User: The target is HesB, an Fe-S cluster assembly protein from Actinomycetes. Where does this antibody Fv sit on it?

Target: MLQLTENATTIVRSISEQSQGAGLRLASNAEPDGALSAALVPTAEAEDQVIEQEGARVFLDQGAAAELDDKILDAGMDASGNVQFGISQQG

Starting Fv: VH: QVQLVQSGAEVKKPGASVKVSCKAFGYTFELYATHWVRQAPGQGLEWVGWINPLNGIIRYAQKFQGRVTMTRDTSISTAYMELSRLRSDDTAVYYCARPPSSFPKEPDSWGQGTMVTVSS VL: DIQMTQSPSSVSASVGDRVTIACQASQYIDGEYNWYQQRPGKAPQLLIYKYDILESGVPSRFSGSGSGTDFTLTINSLQPEDFATYYCQQLDLNRGTFGGGTKLEIK

Backbone model:
Amino acid sequence: MLQLTENATTIVRSISEQSQGAGLRLASNAEPDGALSAALVPTAEAEDQVIEQEGARVFLDQGAAAELDDKILDAGMDASGNVQFGISQQG
Amino acid sequence: QVQLVQSGAEVKKPGASVKVSCKAFGYTFELYATHWVRQAPGQGLEWVGWINPLNGIIRYAQKFQGRVTMTRDTSISTAYMELSRLRSDDTAVYYCARPPSSFPKEPDSWGQGTMVTVSS
Amino acid sequence: DIQMTQSPSSVSASVGDRVTIACQASQYIDGEYNWYQQRPGKAPQLLIYKYDILESGVPSRFSGSGSGTDFTLTINSLQPEDFATYYCQQLDLNRGTFGGGTKLEIK
Repeated sequence: MLQLTENATTIVRSISEQSQGAGLRLASNAEPDGALSAALVPTAEAEDQVIEQEGARVFLDQGAAAELDDKILDAGMDASGNVQFGISQQG
Repeated sequence: QVQLVQSGAEVKKPGASVKVSCKAFGYTFELYATHWVRQAPGQGLEWVGWINPLNGIIRYAQKFQGRVTMTRDTSISTAYMELSRLRSDDTAVYYCARPPSSFPKEPDSWGQGTMVTVSS
Repeated sequence: DIQMTQSPSSVSASVGDRVTIACQASQYIDGEYNWYQQRPGKAPQLLIYKYDILESGVPSRFSGSGSGTDFTLTINSLQPEDFATYYCQQLDLNRGTFGGGTKLEIK
């Protein structure tokens, strides 16, 4: 199961607090070459894996759920001030 | 389609304030900073600052500290830049921009610009 | 104050030429070092970020190089649509200083 760092939890919680059911959706099924995409969504899609950690909601489509099962989601701020997500291996 | 649409041109007197809006389309507004950059007629680009819409964190170029205020309304995906105590040398085109991101991977996008003219 | 020294301020060249534009920051920061193109009457567009990474959709005739405070933009085989002004930028969370610009004129 995908795990979130403290930084990722804090940032994704900010997204989730914007409305009931909102969260960060990670998807790969419909993306070119299986690349991972990220978006803020108002709710999970019907077949998404839902990960909830300390008020942070992350939704994974089927491809992302399989790919990220042994991974860690981290988040921070890049030099431009964007939210920047990162994926690493669980230890 | 990513697009940034800015409010229309403004004519102001010295000492007044101006507030420029920048409405975002086609992307998750909260995940990206909105930068403001200005360009006086015939001159180069000058960075004014940025706001992150998710948490409201802001940074202003030192030159504009105390005169610029950046805000946002996430319910309508709109960023704002207000410049106060206008001087004639604030006459410029003001652009909003979304910078590129590596994850999610996105190119930069710029608004069309808003001409602000400060004249007595 | 941080300054970006960009040279030359203008250059006149022919279609097919190779053009190199240089930029030097007065102070290194651990940030991004970028290049923008601005065509007449248009908003700027990012060409290259982090010294040498081409933005999506930028033709391969554009390239960047450099490290630290010194970096360059090269246009190989100049095309008519490359008539524009080019700006370098040093960017981090607290600043986004641009160079003075280089106006590229086609002979």

Model: It covers the target's Ala79–Ser80 loop and flanking strands, from Met77 to Phe85, and reaches Leu40 and a helix bearing Ile15 and Gln18. All structures and binding changes here are computed, not measured. HC and LC mark the antibody's heavy and light chain residues, numbered sequentially along each chain.

User: With the starting design as the current lead, what do HC L31K and HC S101T do?

Model: This mutant ranks far lower. HC Leu31 in CDR-H1 normally rests against target Val83 and Phe85, while HC Ser101 only grazes the site. Lysine probably suits that nonpolar patch poorly, but no reliable complex is predicted, and neither substitution is tested alone.

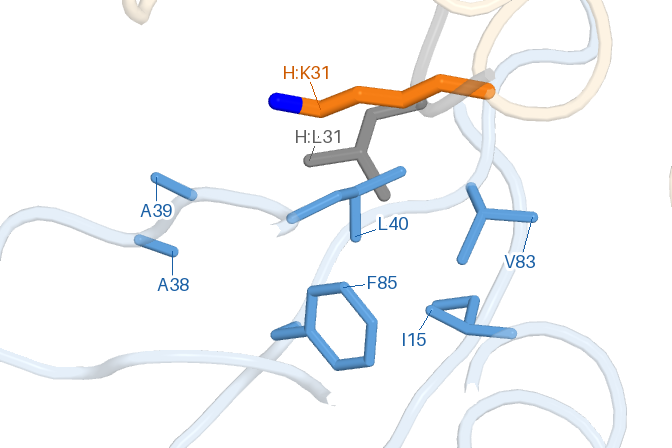
HC L31K, old side chain gray and new orange, with target residues including Val83 and Phe85 in blue. Throughout, dashed lines are the polar contacts of just the one model drawn; the discussion ignores those that don't recur across predictions.

User: What about HC N52T with LC L91N?

Model: The pair is predicted to be deleterious. HC Asn52 in CDR-H2 hydrogen-bonds to the backbone of target Gly81, whereas threonine merely touches that residue. LC Asn91 replaces leucine's packing on target Ser80 with a hydrogen bond. Farther off, HC Phe103 loses its backbone bond to target Phe85, which may add to the cost.

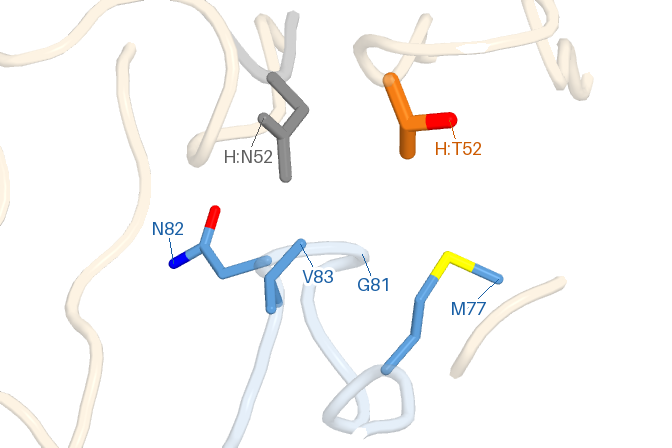
HC N52T beside target Met77, Gly81, Asn82 and Val83.

User: And HC E30D?

Model: It is predicted to be neutral, so the current lead stays. Glutamate lies against target Gln18 and Leu40, while the shorter aspartate keeps the charge but scarcely reaches Gln18. That packing seems to contribute little.

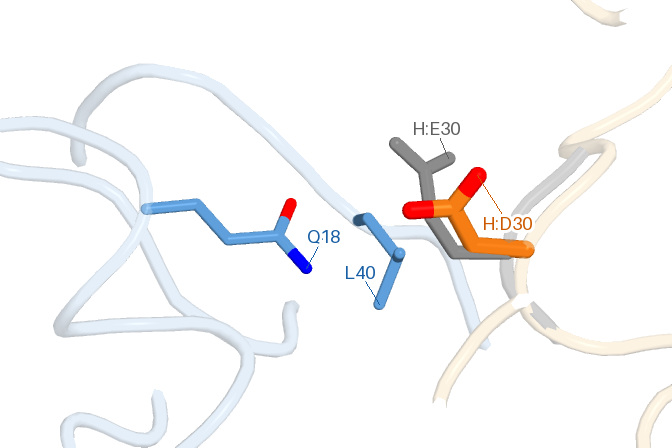
HC E30D with target Gln18 and Leu40.

User: How do HC L54F and HC F103N fare?

Model: By the model, the mutant is less likely to bind. HC Phe54 adds Ile11 to leucine's contacts on the target helix. In CDR-H3, HC Asn103 still hydrogen-bonds to the backbone of target Phe85, but the ring's packing on target Leu36 and Phe85 disappears. That nonpolar loss plausibly outweighs the gain.

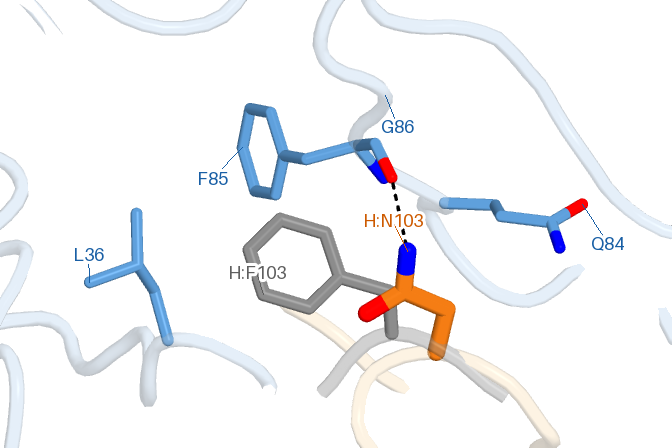
HC F103N near target Leu36 and Phe85.

User: What happens with HC E30P and HC L31D?

Model: They rank far lower, and the model cannot place the antibody with confidence. Proline may distort CDR-H1 beside its backbone bond to target Val83, and aspartate brings charge to where leucine meets target Val83 and Phe85. Either could be responsible.

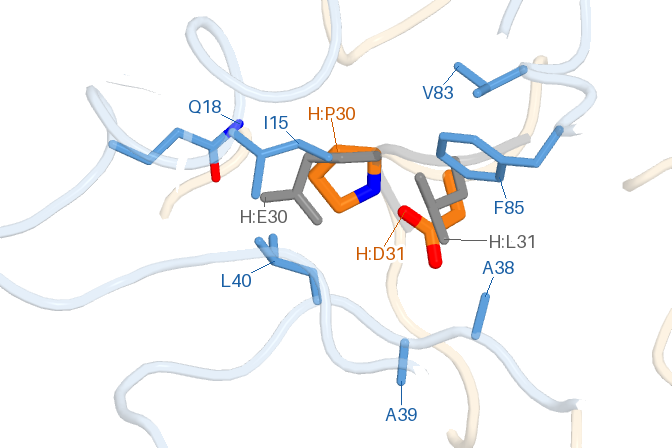
HC E30P and HC L31D laid onto the earlier pose, near target Gln18, Leu40, Val83 and Phe85.

User: And HC T28I with HC P104Y?

Model: The ranking hardly moves, and neither is kept. HC Ile28 touches target Ala39 as well as Leu40. HC Tyr104 trades proline's contact with target Ala38 for packing and a hydrogen bond at Val83. However, HC Leu31 leaves target Phe85 and HC Phe103 loses its backbone bond there, so gains and losses may cancel.

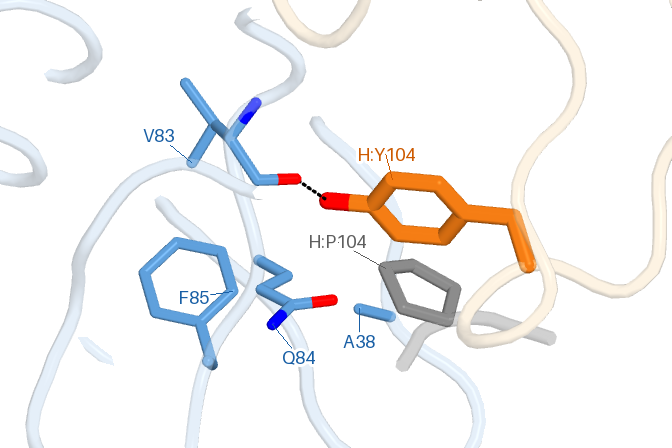
HC P104Y with target Ala38, Val83, Gln84 and Phe85.

User: What of HC F103Y with LC L93R?

Model: This mutant is about as likely to bind as the current lead, by the model, and is set aside. Tyrosine preserves the ring against target Phe85 while exchanging Leu36 for Ile87. Arginine's long stem keeps leucine's contacts with target Met77 and Ala79, and its added hydrogen bond to the Met77 backbone brings no evident net benefit.

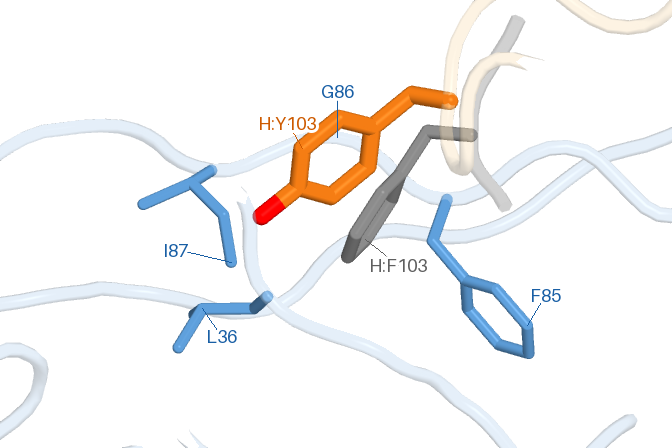
HC F103Y among target Leu36, Phe85 and Ile87.

User: What does HC N52T do alone?

Model: It ranks lower. Threonine gives up the hydrogen bond to target Gly81 and leans on Met77. Neighbouring contacts shift too: some form on the helix, but HC Trp50 leaves target Met77 and HC Leu31 leaves target Phe85. This substitution could therefore explain the earlier drop with LC L91N.

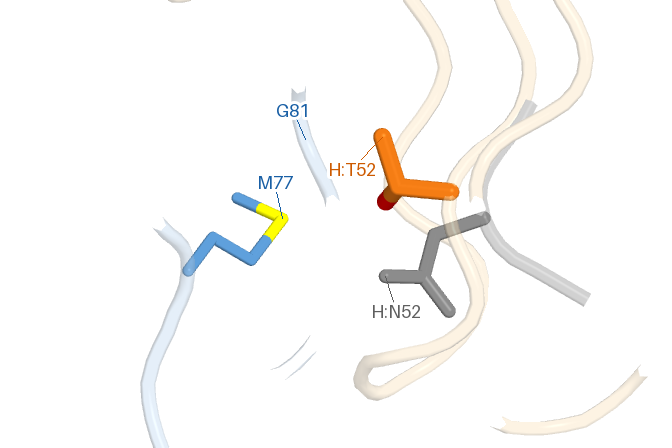
HC N52T near target Met77 and Gly81, with the old binder laid onto the new pose.

User: How about HC N55V and LC L91D?

Model: Together they are predicted to be strongly deleterious. HC position 55 only brushes target Met77 with either residue. LC Asp91 hydrogen-bonds to target Ser80 in place of leucine's packing. Stripping water from a carboxylate may cost more than that bond repays, though its effect is not isolated.

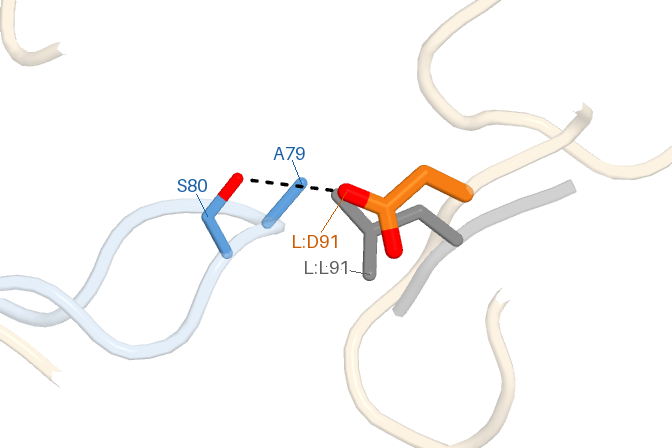
LC L91D beside target Ala79 and Ser80.

User: And HC T28S?

Model: This mutant ranks higher and becomes the current lead. Serine keeps threonine's contact with target Leu40 and adds a hydrogen bond to its backbone, perhaps because losing the methyl lets the hydroxyl turn more freely. In CDR-H3, HC Ser102 now bonds to target Gln84, and HC Phe103 reaches target Ile87.

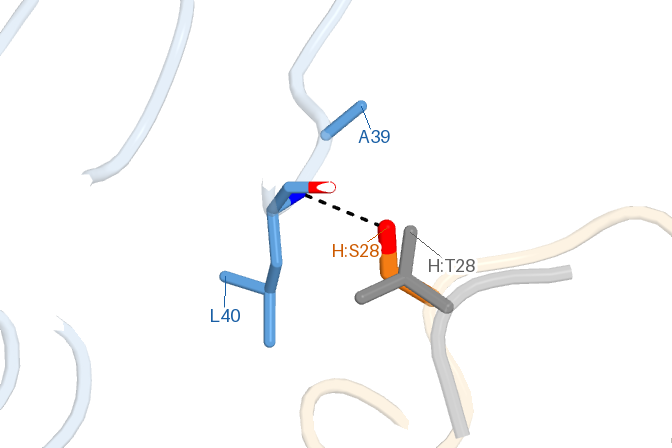
HC T28S with target Ala39 and Leu40.

User: What do HC Y32F and LC L93I do?

Model: They are predicted to be beneficial, and both carry forward. HC Phe32 still lies against target Asn82, so tyrosine's hydroxyl looks dispensable. LC Ile93 retains the contact with target Met77 and the backbone bond to Ala79, although it stops packing against Ala79. HC Phe103 gains target Ala38. These small shifts do not clearly explain the improvement.

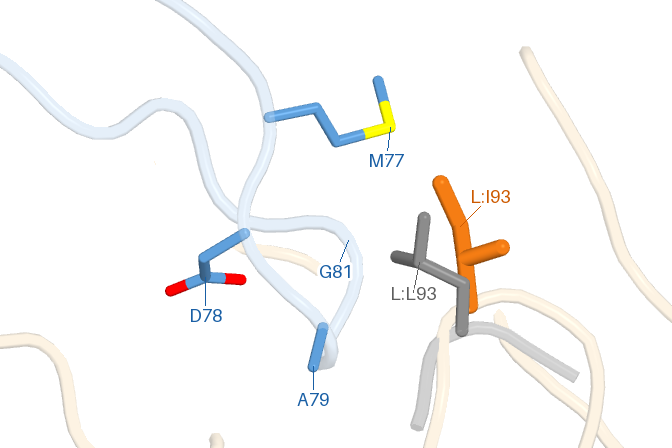
LC L93I near target Met77 and Ala79.

User: What about HC N52L with HC P99L?

Model: The model finds this mutant more likely to bind, making it the current lead. HC Leu52 exchanges the hydrogen bond to target Gly81 for nonpolar contact with Val83, which threonine does not make. That bond thus appears replaceable. HC Leu99 stays against target Ser80 and adds a backbone hydrogen bond to Asn82, possibly helped by release from proline's ring. The credit cannot be divided.

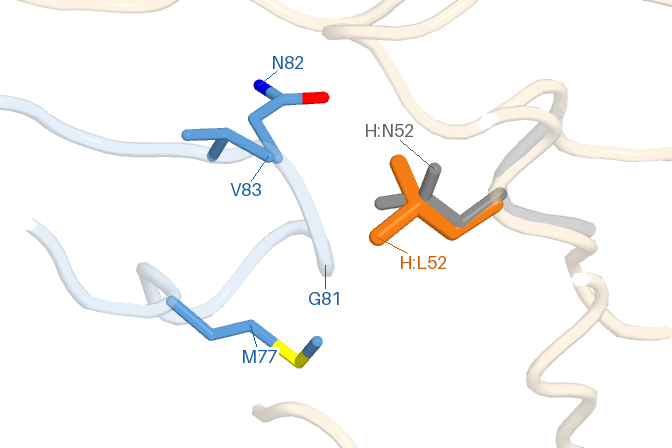
HC N52L with target Met77, Gly81, Asn82 and Val83.

User: And HC S28I with HC H35A?

Model: That pair ranks far lower, with no dependable arrangement predicted. Isoleucine lacks serine's hydroxyl for bonding to target Leu40, and alanine cannot supply histidine's hydrogen bond to the backbone of target Ser80. Since HC Ile28 appears in an earlier neutral mutant, losing the histidine is the likelier cause.

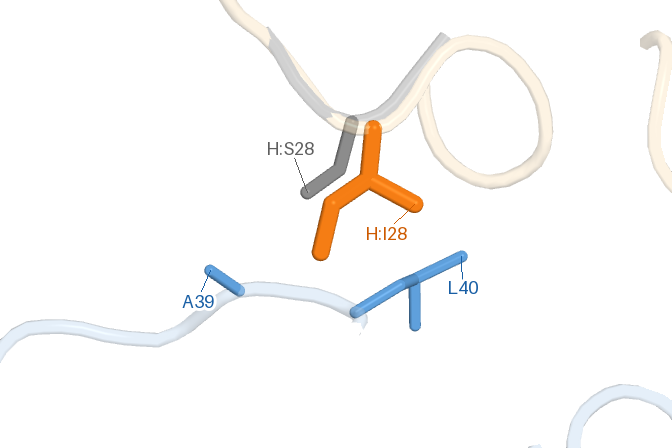
HC S28I laid onto the earlier pose, beside target Ala39 and Leu40.

User: How does HC L99E fare?

Model: It is predicted to be deleterious. Glutamate keeps leucine's contact with target Ser80 and backbone bond to Asn82, so the cost may lie in burying a charge beside the loop. Elsewhere, HC Glu30 loses a hydrogen bond to target Gln18, and HC Trp50 parts from target Met77.

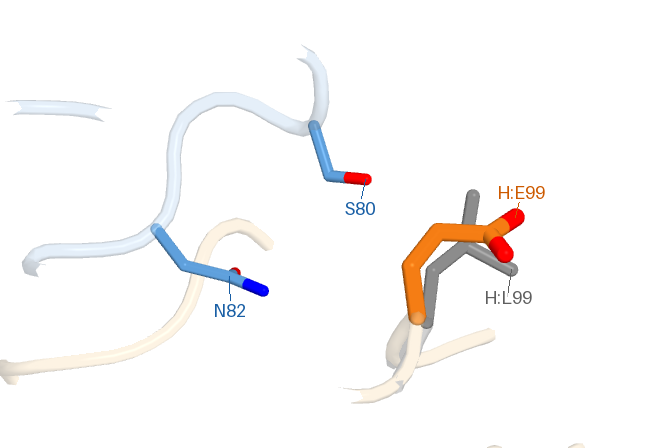
HC L99E with target Ser80 and Asn82.

User: What happens with HC P100S and HC S101K?

Model: Binding becomes much less likely, by the model. The backbone bond at HC position 100 moves from target Asn82 to Ser80, and lysine bonds to the backbone of target Val83, which serine only skims. Meanwhile HC Leu31, Leu99 and Phe103 all lose some packing. CDR-H3 may depend on proline to hold its shape.

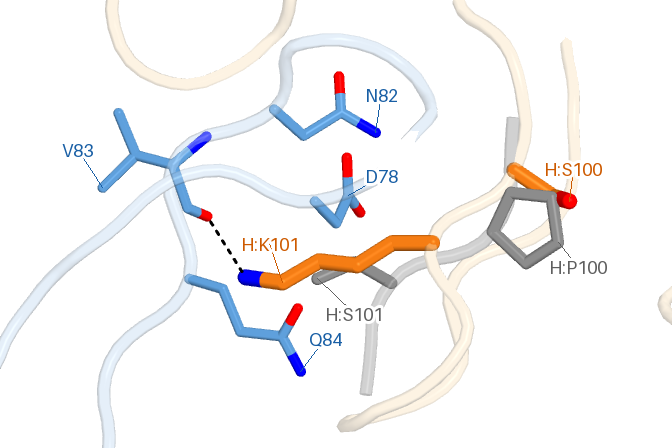
HC P100S and HC S101K near target Asp78, Asn82, Val83 and Gln84.

User: And HC S28T with LC L91K?

Model: The mutant ranks lower. Returning to threonine removes the hydrogen bond to target Leu40, undoing an earlier gain. LC Lys91 touches target Ala79 and bonds to Ser80, but brings charge where leucine simply packs. HC Leu31 also loses target Leu40 and Phe85. Both substitutions may contribute.

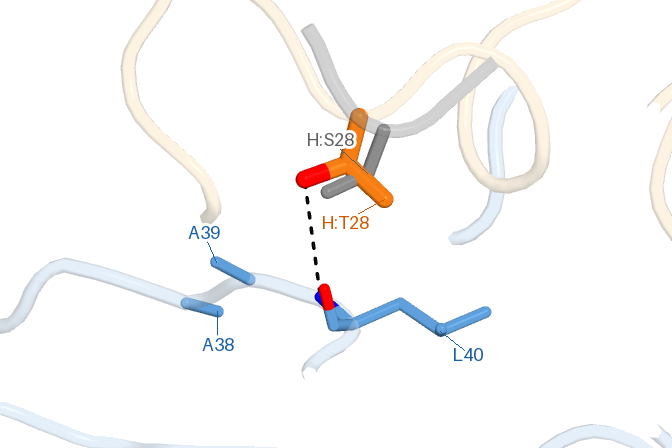
HC S28T beside target Ala38, Ala39 and Leu40.

User: What about HC F32Y with HC P100K?

Model: The prediction is strongly deleterious. Both positions keep their contacts with target Asn82, yet HC Leu99 comes away from target Ser80 and HC Leu31 from target Phe85. The same losses accompany the HC P100S mutant, suggesting a structural role for proline, although it is never replaced alone.

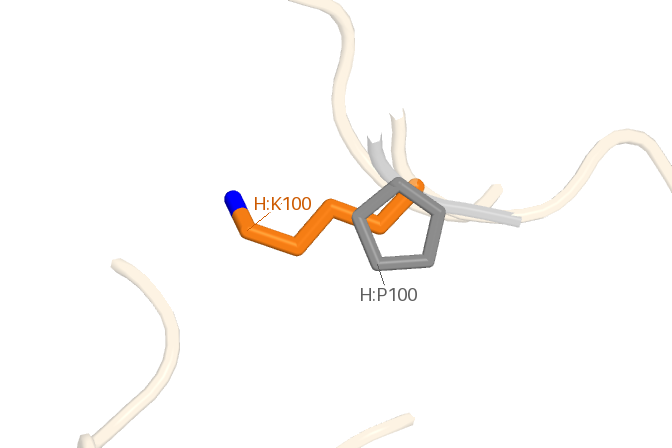
HC P100K, with no target residue close enough to draw.

User: Which design ranks highest overall?

Model: The current lead, carrying HC T28S, Y32F, N52L and P99L plus LC L93I. It ranks far higher than the start, and its interface is predicted with confidence.

Final Fv: VH: QVQLVQSGAEVKKPGASVKVSCKAFGYSFELFATHWVRQAPGQGLEWVGWILPLNGIIRYAQKFQGRVTMTRDTSISTAYMELSRLRSDDTAVYYCARLPSSFPKEPDSWGQGTMVTVSS VL: DIQMTQSPSSVSASVGDRVTIACQASQYIDGEYNWYQQRPGKAPQLLIYKYDILESGVPSRFSGSGSGTDFTLTINSLQPEDFATYYCQQLDINRGTFGGGTKLEIK

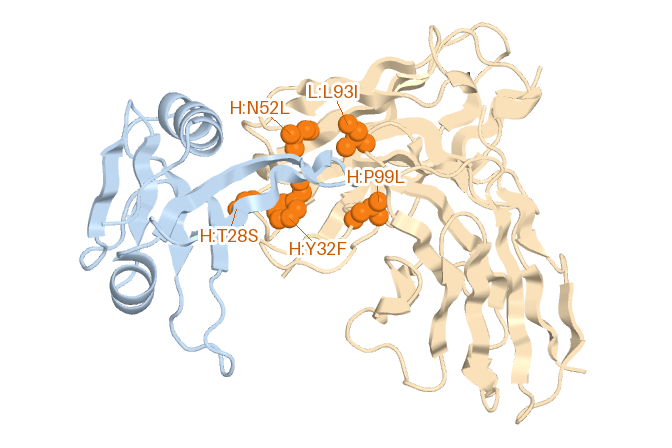
The final complex, target pale blue and binder pale orange, with side chains that differ from the start as orange spheres.

User: What does this target want from a binder?

Model: The predictions favor nonpolar packing around hydrogen bonds to the target's exposed backbone. At the loop, HC His35 bonds to target Ser80 and the LC Ile93 backbone to target Ala79, while HC Trp50 covers target Met77 and Gly81. Leucines at HC 99 and LC 91 suit target Ser80, and HC Phe32 and Pro100 meet target Asn82.

Along the strand, the model favors leucines at HC 31 and 52 against target Val83, and an aromatic ring at HC 103 against target Phe85. At the edge, a small serine at HC 28 reaches the backbone of target Leu40, while HC 30 accepts either acidic residue.

The predictions argue against threonine at HC 52 and glutamate at HC 99. With less certainty, because the evidence comes from paired substitutions, they also disfavor charge at HC 31 or LC 91, and removing HC His35, HC Pro100 or the ring at HC 103.